User: The target is a luciferase domain-containing protein from Planotetraspora, and the site is a mostly helical surface bordered by loops.

Its sequence is: MSVSGIARQSMASRVLKQLETWPECRTGTAVCGSGAGVSVGARQILHLHTGNEAELWLTVPLIERMRPALESAQQVALEPHRDWIGIRLDTEDDADLLVALFSLAIRTHDEAEPEPEMSECLAG

The starting nanobody is: QVQLVESGGGMVQPGGSLRLSCAASGFPFVFFAMSWVRRAPGKGPEWVSTIGGYEGTTYYADSVKGRFTISRDNAKNTLYLQMNSLKPEDTALYYCARLGPPGKYDEIMDYWGQGTQVTVSS

The predicted pose of the binder on its target:
Amino acid sequence: MSVSGIARQSMASRVLKQLETWPECRTGTAVCGSGAGVSVGARQILHLHTGNEAELWLTVPLIERMRPALESAQQVALEPHRDWIGIRLDTEDDADLLVALFSLAIRTHDEAEPEPEMSECLAG
Amino acid sequence: QVQLVESGGGMVQPGGSLRLSCAASGFPFVFFAMSWVRRAPGKGPEWVSTIGGYEGTTYYADSVKGRFTISRDNAKNTLYLQMNSLKPEDTALYYCARLGPPGKYDEIMDYWGQGTQVTVSS
């Protein structure tokens, strides 16, 4: 019998398994074709790439409110003028942070929202 | 290293008030939901209150609603529990806990502090 749990699965797979249990979430292929995407409503706001990398859509207002904390989190990559953030998924702590940020995003995206910019995965 | 250190416990008479604090370090506190859990003498752990990340939606056990207020200061990485109208049955060791990844707000707590003792003596 294989050991259960996270030690034998990628962090992207662990995050997907968890988010699949959330009634707000729909999983599928990332719109860029590279890896998995997670949608809330009509918008795909999380991309989990085949490497240990994720992209998460946060609105500009949410990024600005959280900027000092986001800048201090070493697994988080911010680009100027983007409403997506990058998150490295090497460890359980990285996955925990991604899910926490995802939870914040879906709880604060109830305002009129602009169309998300193209994620980084479409650049390649 | 995730660390959670509670303080502010003590002895108080029934009807009194105390404010508990929990200093958090080793993780980006602002993004995580946090809880207070208590353990009374001879009993198992009892969930008291939870506050969500960032904007801080709050939830309370029925036994403390209206008397206890959970809050957070994200700039100081500190969680608080204001306890008013204390009763002898509130006597317990109070723990600060970080909730694991959310699916439901009262799910698994993945890190705990050492606890701070609250004693309400009649």

Model: Every structure and outcome here is a computed view of the interface, not a laboratory measurement. Numbering runs sequentially along each chain. Each mutant edits the best binder so far, called the template.

User: Take F32N in CDR1 with Y54Q in CDR2. The starting pose is uncertain, so the old contacts are unknown. Would you agree that this mutant is predicted to bind better?

Model: No, it is predicted to bind worse, so the template stays. Its pose is also uncertain, leaving no contacts to explain why.

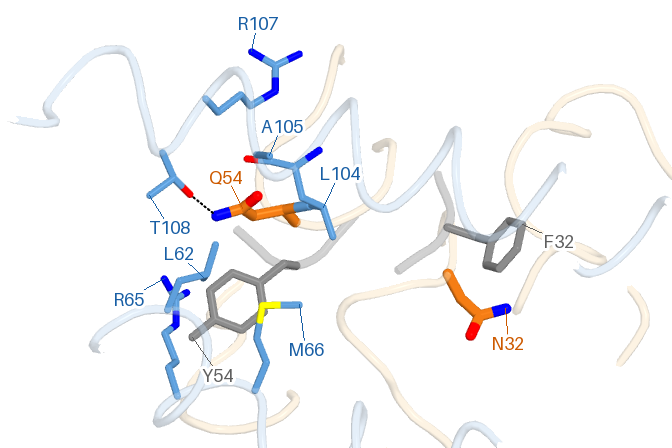
Y54Q and F32N near target R65, M66 and L104, with old side chains gray, new ones orange and target residues blue. Dashes in these pictures mark polar contacts in a single prediction; the text follows the consensus of the predictions, so the two can differ.

User: Is F31Y in CDR1 with R98G in CDR3 modelled as tighter or looser?

Model: Looser, and both edits are dropped. Without a reliable pose, neither the added hydroxyl nor the lost charge can be blamed.

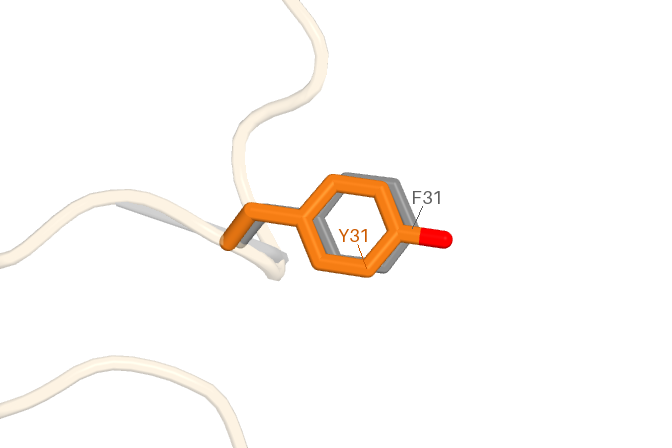
F31Y, with the old binder laid onto the new pose and no target residue close enough to draw.

User: Does Y54Q alone lose predicted affinity?

Model: Yes, it does, so Y54 stays. The pose remains unsettled, but the result suggests that the aromatic ring is useful.

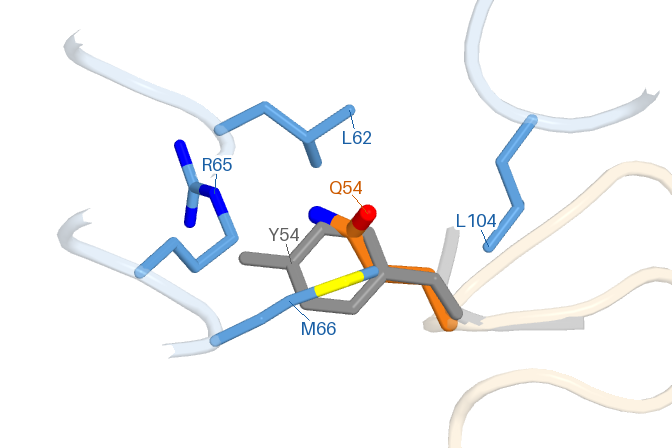
Y54Q beside target L62, R65, M66 and L104.

User: P101H changes a CDR3 proline whose contacts are unknown. Suppose I claim it improves predicted binding?

Model: I agree: it is predicted to bind far better and becomes the template. There is now a credible pose, with binder H101 hydrogen bonding to target W22 and resting against it, which may help settle the loop.

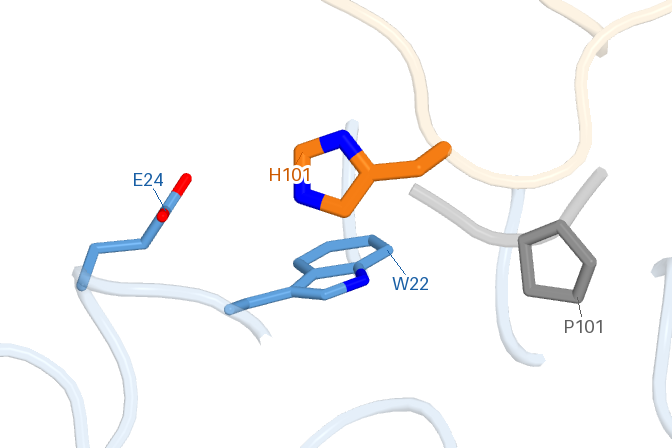
P101H near target W22 and E24, with the old binder laid onto the new pose.

User: Consider Y54F, H101P and, also in CDR3, K104M. Binder Y54 hydrogen bonds to the target's R65 backbone and touches its R65, M66 and L104. Binder H101 holds target W22, while binder K104 has no steady partner. Tighter or looser?

Model: Looser in the prediction, so the template stays. Both hydrogen bonds disappear, as does position 54's contact with target L104. The proline lies against target W22, V99 and S103, which perhaps fails to compensate, but no edit is isolated.

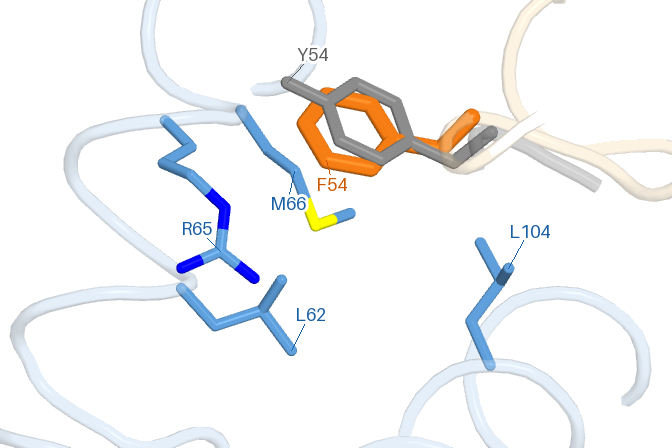
Y54F beside target L62, R65, M66 and L104.

User: Now pair Y54F with G100I in CDR3, where the glycine backbone hydrogen bonds to target Q18. Is affinity lost?

Model: No, predicted affinity rises, and both edits carry forward. Binder F54 rests on target R65 and M66, while binder I100 only grazes target Q18, W22, V99 and S103. With hydrogen bonds lost, these contacts don't explain the gain.

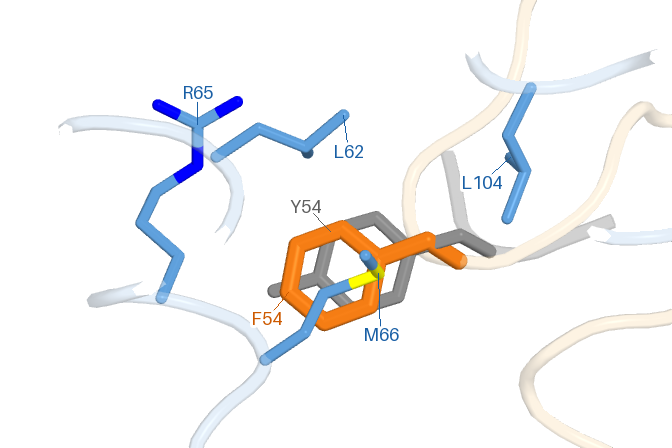
Y54F with target L62, R65, M66 and L104.

User: E55Q changes a CDR2 glutamate that brushes target R65, and H101V replaces the histidine lying on target W22. My claim is a better binder. Agree or disagree?

Model: Disagree; modelled binding is worse, and neither edit is kept. The glutamine still brushes R65. The valine's backbone hydrogen bonds to target S103, but it leaves W22, and binder P102 stops leaning on S103. That lost packing may be the cost.

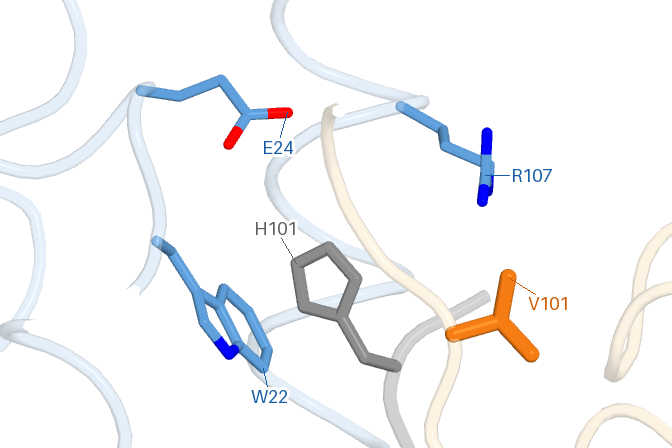
H101V near target W22, E24 and R107.

User: F32Q replaces a ring that sits against target D96 and A100. Does it tighten or loosen binding?

Model: It loosens predicted binding greatly, so F32 stays. The glutamine hardly reaches A100, and binder R98 loses its salt bridge to target D96. Despite new contacts elsewhere, the ring seems needed to seat the binder on this helix.

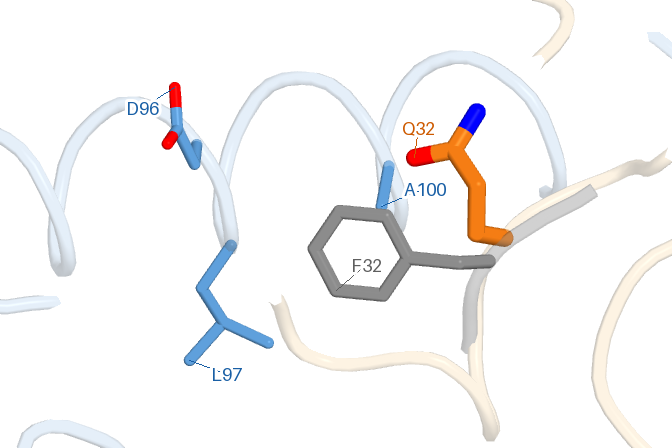
F32Q beside target D96, L97 and A100.

User: F32R replaces that same ring, and D106F changes a CDR3 residue with no lasting target contact. Does this mutant lose affinity?

Model: Yes, the predicted loss is large, and it is set aside. No dependable pose remains. Losing the ring is a plausible cause, given F32Q, though D106F may contribute.

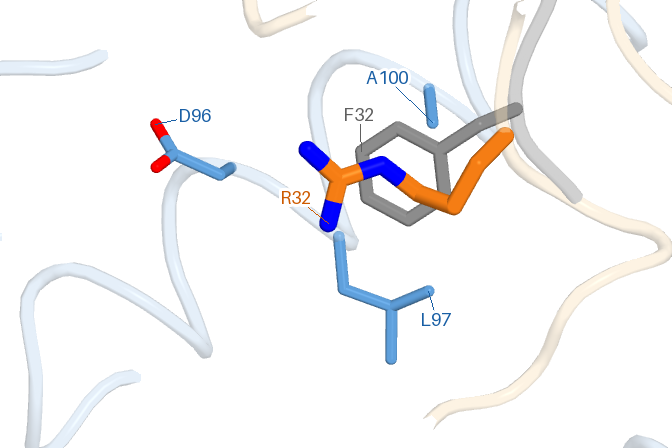
F32R beside target D96, L97 and A100.

User: G53P alters a CDR2 glycine that skims target L104 and R107. Is it fair to call this mutant a better binder?

Model: No, it is predicted to be far worse, so G53 stays. The proline only skims R107. Binder F31, H101 and P102 lose their packing against target L104, W22 and S103 respectively, suggesting that the constrained backbone shifts the wider interface.

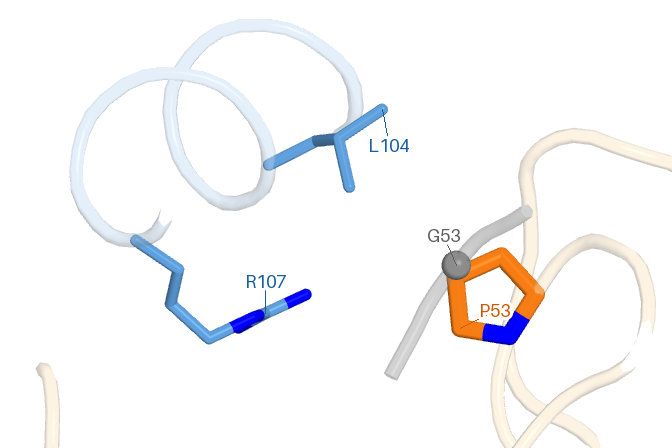
G53P near target L104 and R107.

User: P28N changes a CDR1 proline in faint contact with target L97. Is it tighter or looser than the template?

Model: Tighter, as modelled, and it becomes the template. The asparagine settles against L97, and binder V30 now meets target A69. Removing proline may let CDR1 lie closer to the target.

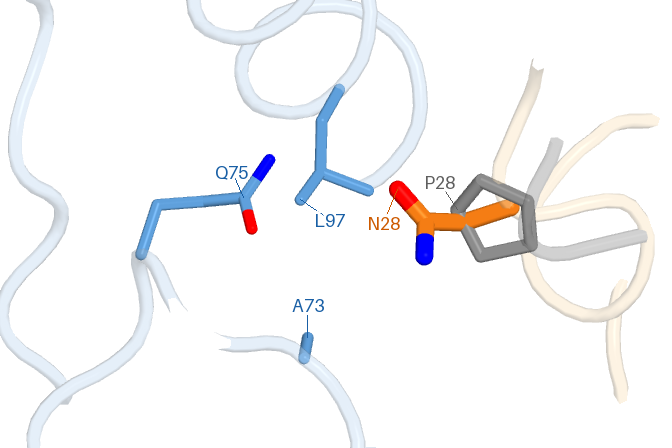
P28N beside target A73, Q75 and L97.

User: Take E55D, H101P and P102T together. In this template, the glutamate forms a salt bridge with target R65, the histidine touches target W22, and the proline touches target S103. Does affinity fall?

Model: No, computed affinity rises, and all three edits are kept. Binder D55 has no steady partner, but binder P101 nestles among target W22, V99, A100 and S103, and binder T102 makes a backbone hydrogen bond with W22. Binder N28 gains a hydrogen bond to target Q75, and binder K104 engages target E24. Proline 101 also appears in poorer designs, so its value probably depends on its neighbours.

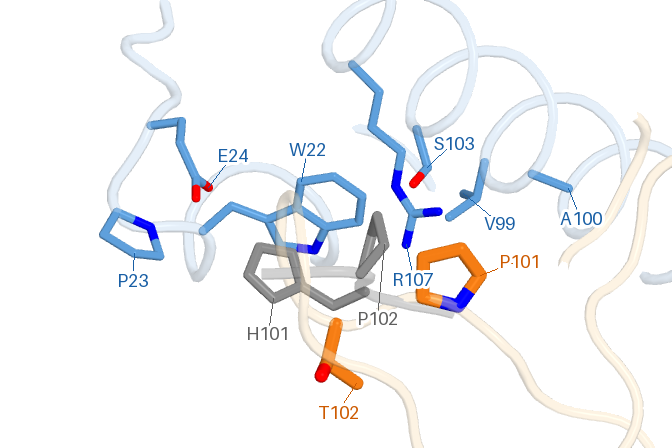
H101P and P102T near target W22, E24, V99, A100 and S103.

User: N28L replaces the asparagine that bonds to target Q75 and touches target L97. With it comes G103Y, at a CDR3 glycine grazing target W22, E24 and S103. Would you agree that this binds better?

Model: I disagree; it is predicted to bind far worse, and the template stays. The leucine meets target A73 and L97 but cannot bond to Q75, and the tyrosine lies on target P23. Either the lost bond or the added bulk in CDR3 could be responsible.

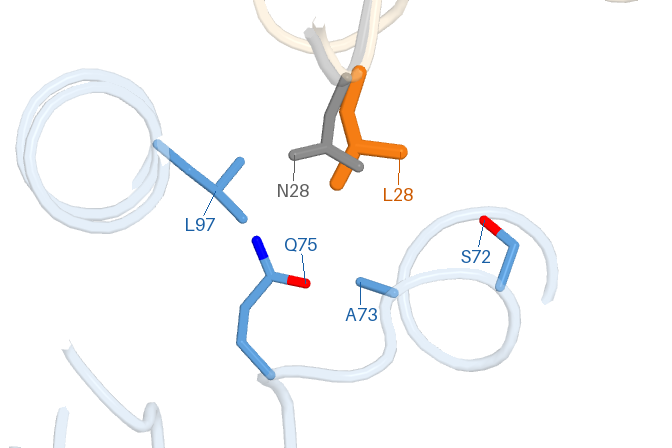
N28L beside target S72, A73, Q75 and L97.

User: N28V replaces that same asparagine, and P101E replaces the proline among target W22, V99, A100 and S103. Tighter or looser?

Model: Looser by prediction, so neither is kept. Like leucine, valine touches target A73 and L97 without the Q75 bond. The glutamate keeps W22 and S103 but loses V99 and A100, nonpolar residues that probably suit a charge poorly. Either edit may matter.

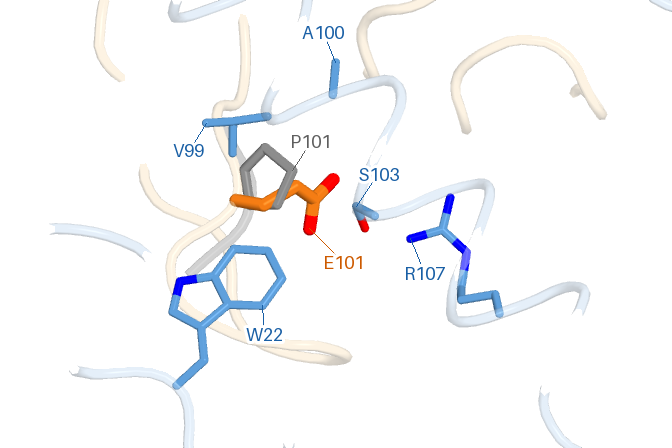
P101E near target W22, V99, A100 and S103.

User: K104L replaces a lysine that makes backbone hydrogen bonds with target E24 and R107, lies along both and target I106, and forms a salt bridge with target D110. Is affinity lost?

Model: No, predicted affinity is about the same, and the template keeps K104. Leucine loses the salt bridge and the R107 bond, but retains the E24 bond and rests against all those residues. Packing here may matter more than charge.

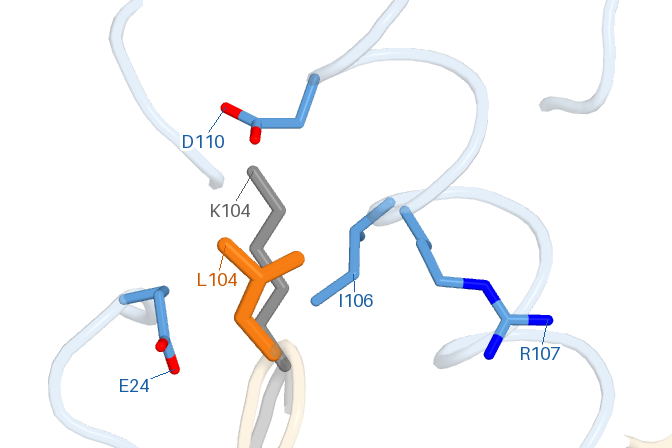
K104L beside target E24, I106, R107 and D110.

User: Consider N28L, F54Q and T102W. The asparagine contacts target Q75 and L97, the phenylalanine now covers target R65, M66 and L104, and the threonine has its backbone bond with target W22. I claim better binding. Do you agree?

Model: No, modelled binding is far worse, and the edits are dropped. The leucine again touches target A73 and L97 without bonding to Q75, the glutamine keeps only M66, and the tryptophan merely brushes target Q18 and W22. Losing the ring echoes Y54Q, but the effects can't be separated.

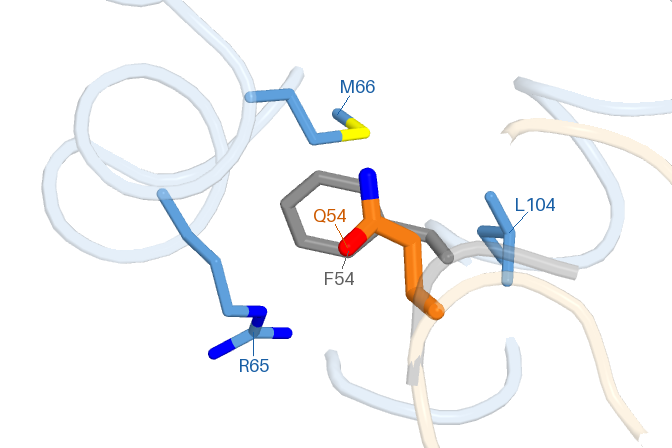
F54Q beside target R65, M66 and L104.

User: Which design is best overall?

Model: The template carrying P28N, Y54F, E55D, G100I and P102T, with position 101 back at proline. Its modelled interface is confident, and it is predicted to bind far better than the start.

Its sequence is: QVQLVESGGGMVQPGGSLRLSCAASGFNFVFFAMSWVRRAPGKGPEWVSTIGGFDGTTYYADSVKGRFTISRDNAKNTLYLQMNSLKPEDTALYYCARLIPTGKYDEIMDYWGQGTQVTVSS

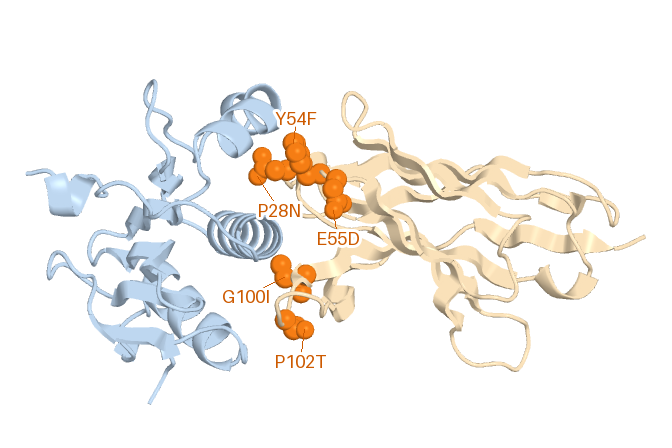
The whole final complex, with the target pale blue, the binder pale orange and side chains that differ from the start as orange spheres.

User: What does this target want from a binder?

Model: The predictions favor aromatic rings against its helices. Binder F31 covers target M66, A69, L70, L97, L101 and L104; binder F32 covers target D96, L97 and A100; and binder F54 covers target R65, M66 and L104.

Around that core, they favor asparagine at binder position 28 for target Q75, glycine at 53, and proline 101 paired with threonine 102 at target W22. Binder position 104 accepts lysine or leucine. Binder R98 and E107 form salt bridges with target D96 and R107 respectively, though neither is tested alone.

The predictions argue against polar replacements for the rings at binder positions 32 and 54, and against proline at 53. Less certainly, because those edits come in combinations, they disfavor leucine or valine at 28, valine or glutamate at 101, and bulky aromatics at 102 or 103.